The surface this binder covers is a patchwork of helix, strand and loop, with hydrophobic side chains beside charged ones. It belongs to an Ig-like domain-containing protein from Epibacterium ulvae.

Target: MKKLFLATVLVISSVAAAQSETYRCKFHDPGRYNTIPKEVLVKVAPNNAGAEVVDPILLSERQAPKAARFVDNNSKLLRVRWRVDGATFRGGAKSDMDFSMVYRKARNRASITLTIANFDNTDSGTGHCVLE

Starting binder, an 84-residue helical miniprotein: SLEELIKKIVKKIIKELKSMIKEIEDMEKKIKKDPNFSLYSGGKFLKGEEAKKEALDILSFEKMKLEKMLDEEHLEKVVRFALN

This is the structural model for those sequences.
């Protein structure tokens, strides 16, 4: 029930994106530890020049869109990695979250993996993306 | 104008965030009233007051995250980014 929020944002971004590509990716499973976001927005500059990500964790931490630490966008795949710094967890603990996403365009299948610094946890999920 | 569009979208986002918070609050009220509440969480089957405490803690945390998203100035920045 949370996708309406990001879907509204994504519809408008498709009108504005002259040379950038914007992918709206939805994930079906919150993961083993309930840490996989339901939806992310990835804006990719041409020629793999860079990418920026918005996710619900960044929104709740009131952080700006995050520059990807890695992007590889070609006809078959979109790979992107980004980090959310200082995310708040239940009990008040703070830690960094490292996300890695691969979107396989031909099958419209996205995979996402999360590693949380200072915890012995990884999480993962699958979903799909729409190019806006 | 672009500014009018941004404010319209932000208003819609805020409305949806507030609706989600109300859904959580309604769930909290329902849990507090349920004499037979149980919860499967963290690989364990919980019942009674232990189940209620765990569920309410989870919902309180989720609600807090949504409440932090209710920052109009920040939402305007995010929407402007998405439109650009």
């Amino acid at each position: 029930m949370k996708k309406l929020f990001l879907a509204t944002v994504l519809v408008i971004s498709s009108v504005a994106a002259a040379q950038s590509e914007t992918y709206r990716c939805k994930f079906h499973d919150p993961g083993r530890y309930n840490t996989i976001p339901k939806e992310v927005l990835v804006k990719v500059a041409p020629n793999n020049a860079g990418a920026e990500v918005v996710d619900p964790i960044l929104l709740s931490e009131r952080q700006a869109p995050k520059a990807a630490r890695f992007v590889d966008n070609n006809s078959k795949l979109l790979r992107v990695r980004w980090r959310v710094d200082g995310a708040t967890f239940r009990g008040g603990a703070k830690s960094d979250m490292d996300f890695s996403m691969v979107y396989r365009k031909a099958r419209n299948r996205a995979s996402i993996t999360l590693t949380i610094a200072n915890f012995d946890n990884t999480d993962s999920g699958t979903g799909h993306c729409v190019l806006e | 104008s672009l500014e009018e569009l941004i404010k319209k979208i932000v208003k819609k986002i805020i409305k949806e965030l507030k609706s989600m918070i109300k859904e959580i609050e309604d769930m909290e009220k329902k849990i507090k009233k349920d004499p037979n509440f149980s919860l499967y969480s963290g690989g364990k089957f919980l019942k009674g007051e232990e189940a209620k405490k765990e569920a309410l803690d989870i919902l309180s945390f989720e609600k807090m995250k949504l409440e932090k998203m209710l920052d109009e100035e920040h939402l305007e920045k995010v929407v402007r980014f998405a439109l650009n």

Every structure and binding outcome here comes from prediction rather than measurement. Mutations are always in the binder, and each variant is built on and compared with the incumbent, the best design so far.

In binder helix 3, F81 packs against target K43, E52, V54 and P65 and forms a backbone hydrogen bond with K43, while A82 grazes target L41. Does F81L/A82G leave affinity intact?

Result: No, predicted affinity drops sharply, and no reliable pose emerges. Leucine may cover less surface than the ring, and glycine may loosen the helix.

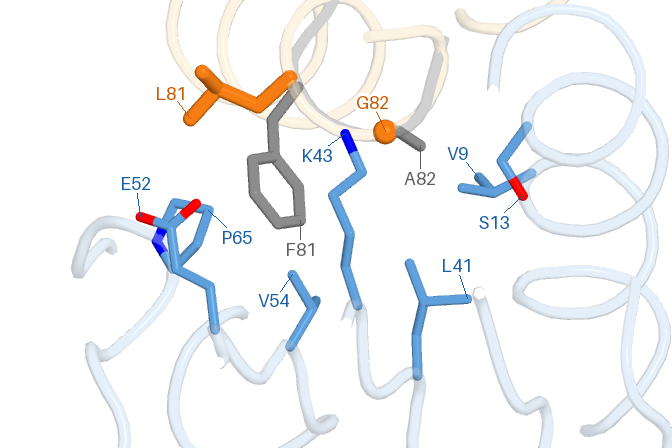
F81L/A82G overlaid on the incumbent's pose near target L41, K43 and V54, with old side chains gray, new ones orange and target residues blue. Only one of the repeated predictions is pictured each time, with dashes for its possible hydrogen bonds; the text counts only contacts that most of the models share.

Binder K68, in helix 2, rests on target S60 and makes a backbone hydrogen bond with target R62. Is K68V/F81E, which also replaces that ring, harmful or helpful?

Result: Very harmful, apparently, with no dependable model of the complex. Glutamate would put a negative charge near target E52, though valine could share the blame.

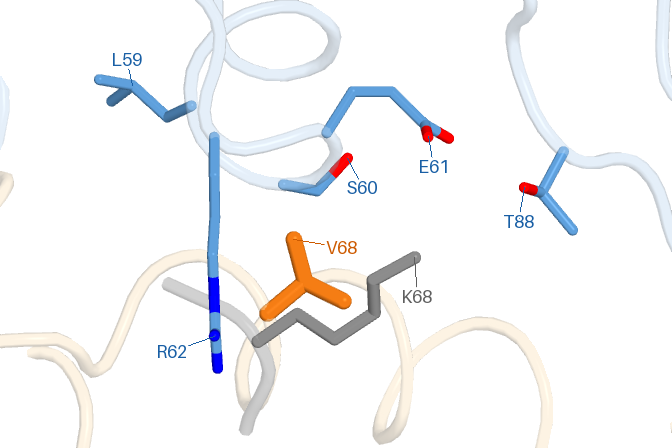
K68V overlaid on the incumbent's pose near target S60 and R62.

In binder helix 1, I9 touches target I12, and I13 touches target V9. In what direction, if any, would I9L/I13L move binding?

Result: Predicted binding stays put. L9 brushes target S13 and L13 meets target V11, while binder F81 gains target L41 and binder V78 loses target V54. These exchanges may roughly cancel.

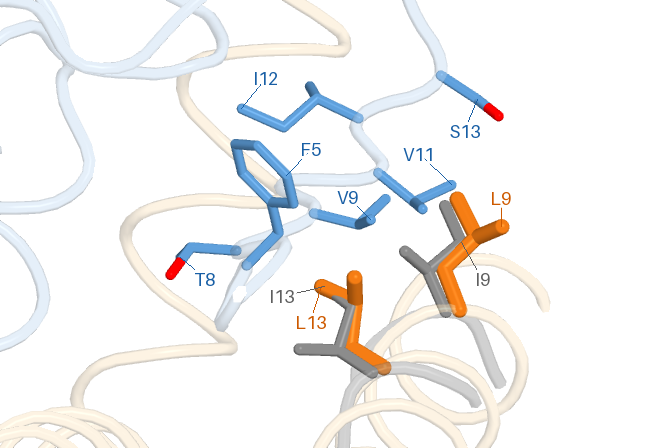
I9L/I13L beside target V9, V11, I12 and S13.

Binder K65, in helix 2, lies against target S60. Binder H74, in helix 3, packs on target L59, R62 and Q63 and hydrogen-bonds to the Q63 backbone. Does K65R/H74R help, hurt or do neither?

Result: It hurts badly in the prediction, leaving the pose uncertain. Arginine at 74 could repel target R62, but neither mutation is tested alone.

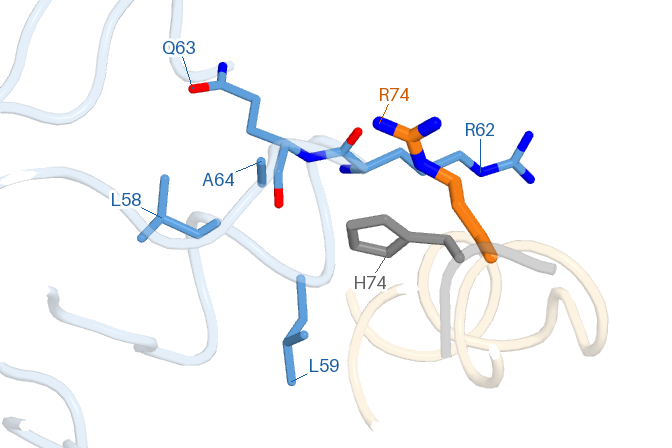
H74R overlaid on the incumbent's pose near target L59, R62 and Q63.

Binder I58, in helix 2, only skims target R90. Does I58V/K65N, again replacing the lysine on target S60, strengthen the binder's hold?

Result: No, predicted binding weakens, without a trustworthy pose. Both replacements are smaller and less suited to a helix, which may matter.

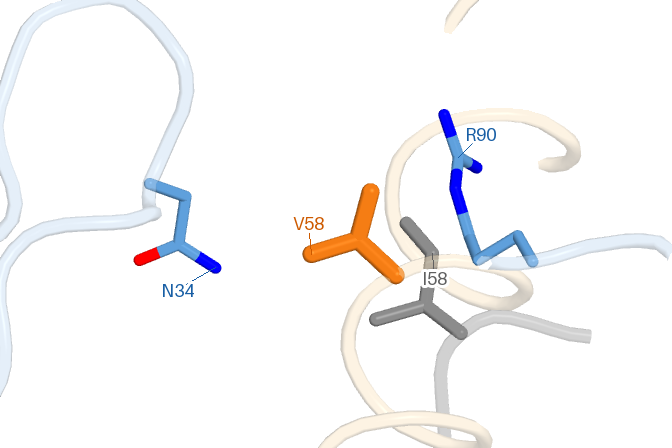
I58V near target N34 and R90.

Binder M20, in helix 1, has no steady target contact, whereas F81 has its broad patch. Does M20R/F81I preserve affinity?

Result: No, computed affinity falls steeply, and the binder cannot be placed reliably. This third loss involving F81 suggests that its flat ring matters, although each has a second mutation.

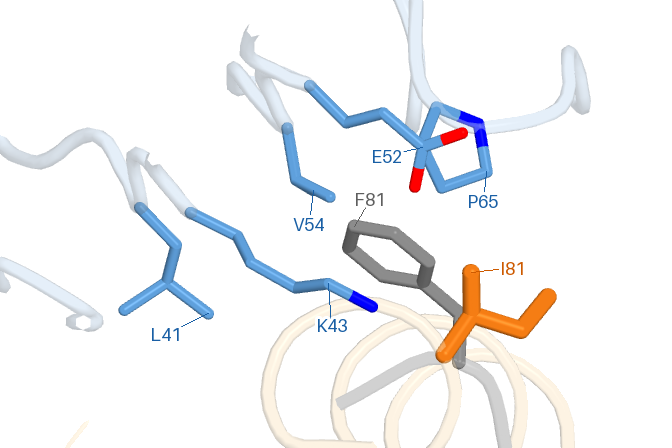
F81I near target K43, E52, V54 and P65.

Binder M69, in helix 2, nestles against target P56, L59 and S60, the last shared with binder K65. Is K65H/M69A harmful or helpful?

Result: Strongly harmful, the prediction suggests, with no convincing pose. Alanine probably leaves hydrophobic surface uncovered, though K65 is also gone.

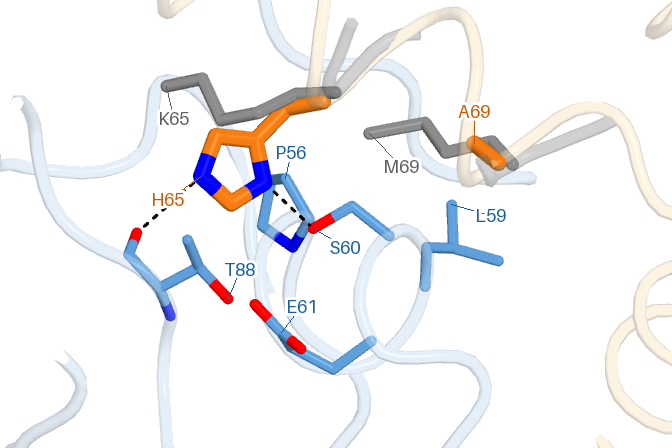
K65H/M69A near target P56, L59 and S60.

Binder E54, in helix 2, forms a salt bridge with target R90, while V79 in helix 3 has no lasting contact. Which way, if any, would E54R/V79A move binding?

Result: Downward, by prediction, and the pose is unresolved. Turning an attraction into a repulsion is a plausible cause.

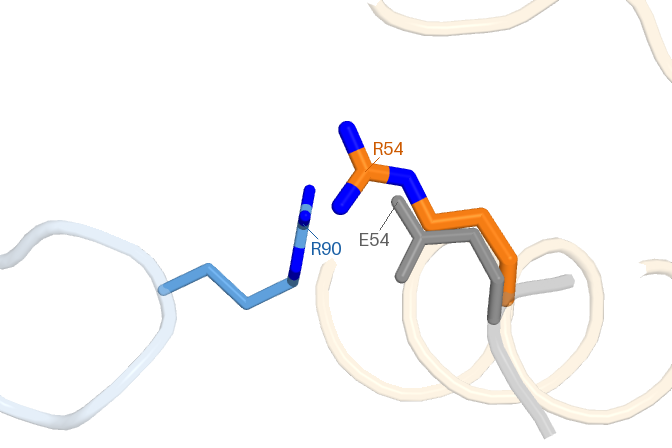
E54R near target R90.

Back to binder I9 and I13, on target I12 and V9 respectively. How would you rate I9F/I13V: helpful, hurtful or neutral?

Result: Neutral, as modelled. The pose shifts, neither new residue keeps a steady contact, and binder V78 loses target V54. The original helix 1 contacts seem dispensable.

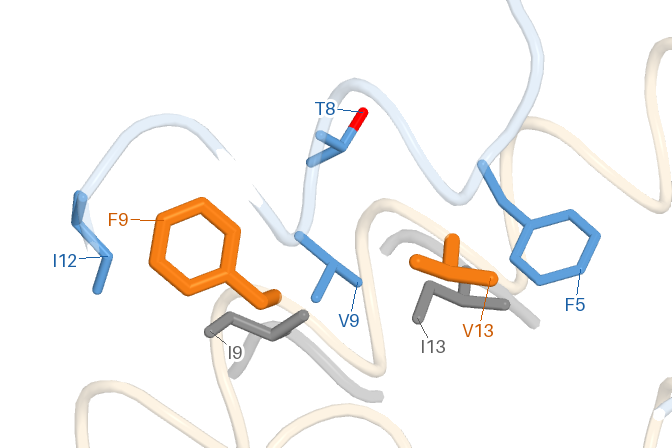
I9F/I13V near target V9 and I12.

Binder I24, in helix 1, has no regular target partner, and K68 contacts target S60 and R62. Does I24V/K68H strengthen binding?

Result: Yes, predicted binding strengthens, and this variant becomes the incumbent. In a shifted pose, H68 keeps both contacts and adds a hydrogen bond to the target S60 backbone, while V24 still lacks a partner. That bond, or less positive charge near R62, may help, though V24 could act indirectly.

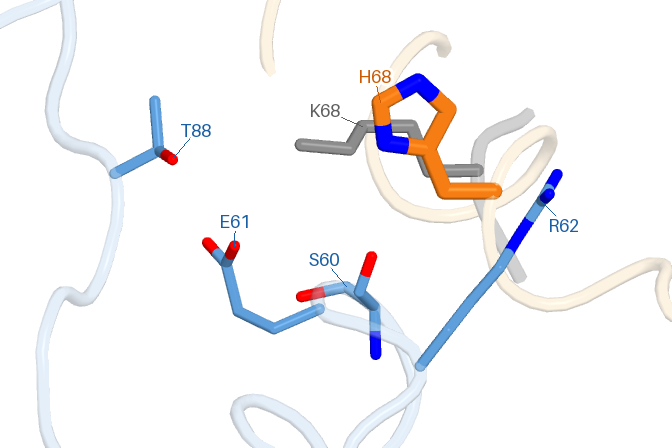
K68H beside target S60 and R62.

Binder E28, in helix 1, makes no stable contact, and A82 now lightly touches target T22, L41 and K43. Does E28M/A82L leave affinity intact?

Result: Predicted affinity actually increases, so both mutations carry forward. The pose moves and L82 packs on target V54, while M28 finds no steady partner. Added hydrophobic contact is a reasonable, unproven explanation.

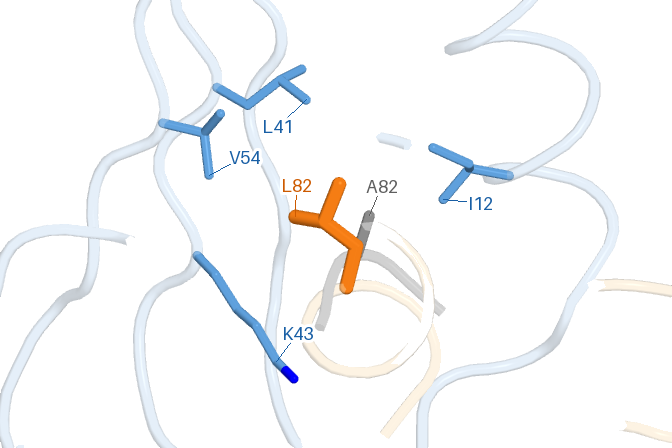
A82L near target L41, K43 and V54.

Binder D71, in the loop before helix 3, packs on target R62 and forms a salt bridge with it. Binder H74 contacts target L59, R62 and the Q63 backbone. Is D71E/H74E harmful or helpful?

Result: Harmful, according to the model. Both glutamates touch R62 without a salt bridge, and position 74 loses its other contacts, although binder V78 gains target A64. Placement of a charge seems to matter as much as its sign.

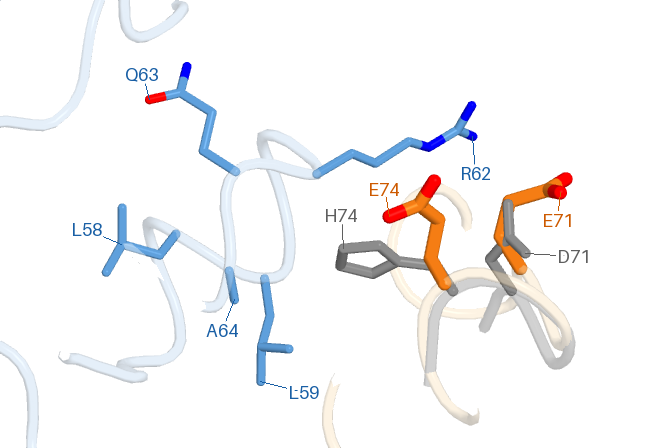
D71E/H74E around target L59, R62 and Q63.

Binder I13 now lacks a steady contact, while E54 still pairs with target R90. Where, if anywhere, would I13V/E54Y move binding?

Result: Nowhere much, in the prediction. The pose shifts, with V13 grazing target V11 and Y54 grazing target R90. The salt bridge appears expendable here.

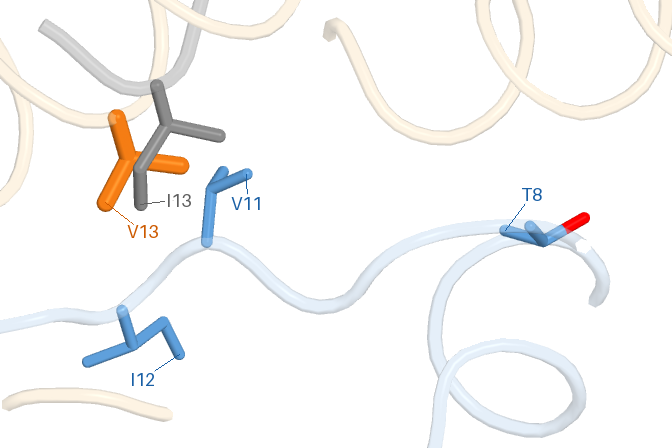
I13V near target T8, V11 and I12.

Binder M69 covers target P56, L59 and S60, and binder L75 in helix 3 just reaches that leucine. Does M69F/L75W help, hurt or do neither?

Result: It hurts predicted binding severely, and no credible pose remains. Two bulky rings may crowd a space that suits flexible methionine.

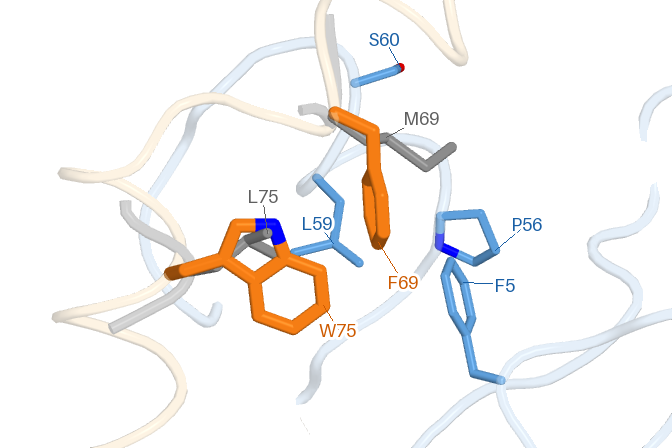
M69F/L75W overlaid on the incumbent's pose near target P56, L59 and S60.

Binder F81 now packs on target E52 and P65, and both it and the terminal N84 make backbone hydrogen bonds with target K43. Does F81L/N84H tighten the hold?

Result: No, predicted binding is far weaker, with no settled pose. Leucine at 81 has now fared badly with two different partners, pointing toward the missing ring.

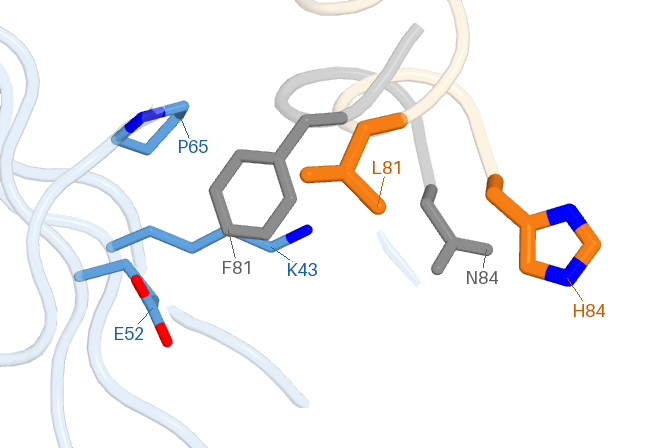
F81L/N84H overlaid on the incumbent's pose near target K43, E52 and P65.

Binder H68 contacts target S60 and R62, and H74 contacts target L59, R62 and Q63. Does H68G/H74T keep affinity intact?

Result: Predicted affinity in fact rises, giving a new incumbent. G68 retains the backbone bond to R62, and T74 packs on target R62 and A64. As the pose shifts, binder M64 gains target T88 and binder V78 trades target L59 for A64. Smaller side chains may let the binder settle more comfortably.

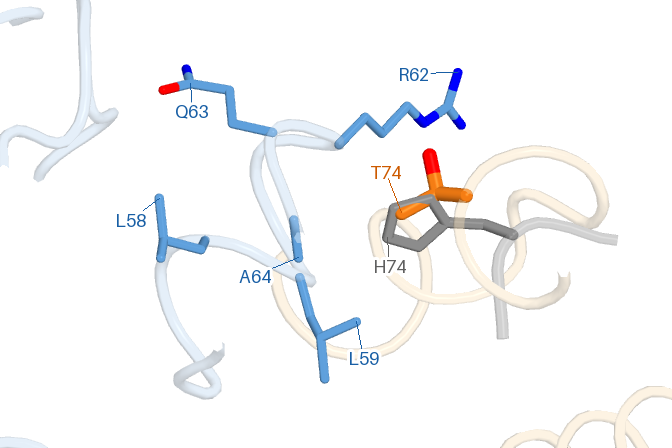
H74T beside target R62, Q63 and A64.

Neither binder I13 nor A51, in helix 2, holds a steady target contact. Is I13L/A51G harmful or helpful?

Result: Neither, apparently; predicted binding is about the same. L13 packs on target F5 and V9, while G51 finds no partner. The extra contacts bring no evident net gain.

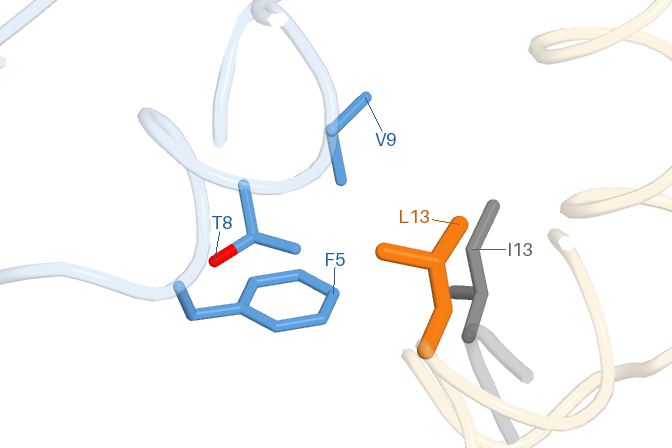
I13L beside target F5 and V9.

Binder E54 still bridges to target R90, and K77 in helix 3 brushes target A64 and P65. In what direction, if any, would E54R/K77R move binding?

Result: Downward, as computed. R77 hydrogen-bonds to the target A64 backbone, but R54 sits close to the like-charged R90. Binder D71 loses its salt bridge, T74 loses target A64, and K65 swaps packing on target S60 for a backbone bond. Repulsion at 54 fits both arginine variants and the tolerance of tyrosine.

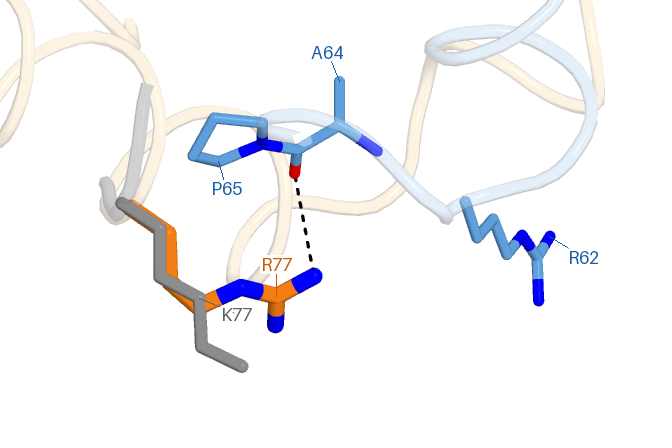
K77R near target R62, A64 and P65.

The best design overall is therefore the H68G/H74T variant, which differs from the start by I24V/E28M/K68G/H74T/A82L. It is predicted to bind far better, with a confidently modelled interface.

Final binder: SLEELIKKIVKKIIKELKSMIKEVEDMMKKIKKDPNFSLYSGGKFLKGEEAKKEALDILSFEKMKLEGMLDEETLEKVVRFLLN

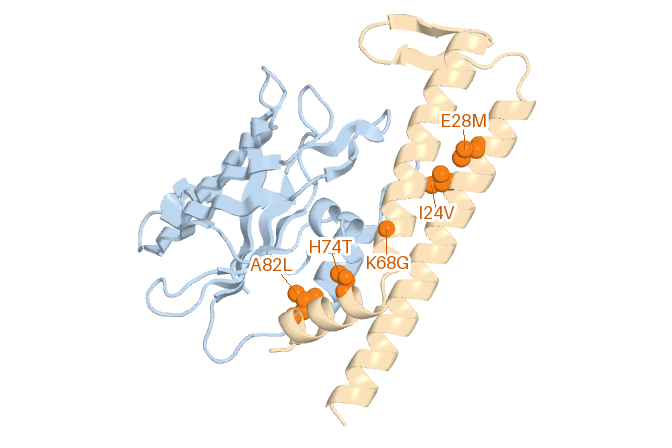
The final complex, with the target pale blue, the binder pale orange and side chains changed from the start as orange spheres.

What does this target want? Since mutations came in pairs, individual preferences are inferences. The predictions favor phenylalanine at binder 81, against target K43, E52, V54 and P65, and methionine at 69, against target P56, L59 and S60. They favor keeping lysine at 65 on target S60 and aspartate at 71 for the salt bridge with target R62, with small, uncharged residues at 68 and 74. Leucine at 82 accompanies a gain, although its contact does not persist in the final model. Binder F61, on target T88, F89 and R90, and V78, on target V54 and A64, also carry the interface but are never mutated.

Binder positions 9 and 13 tolerate several hydrophobic side chains, and 54 accepts glutamate or tyrosine. The predictions argue against positive charge facing target R90, arginine or glutamate at binder 74, paired bulky rings at 69 and 75, and above all losing the ring at 81.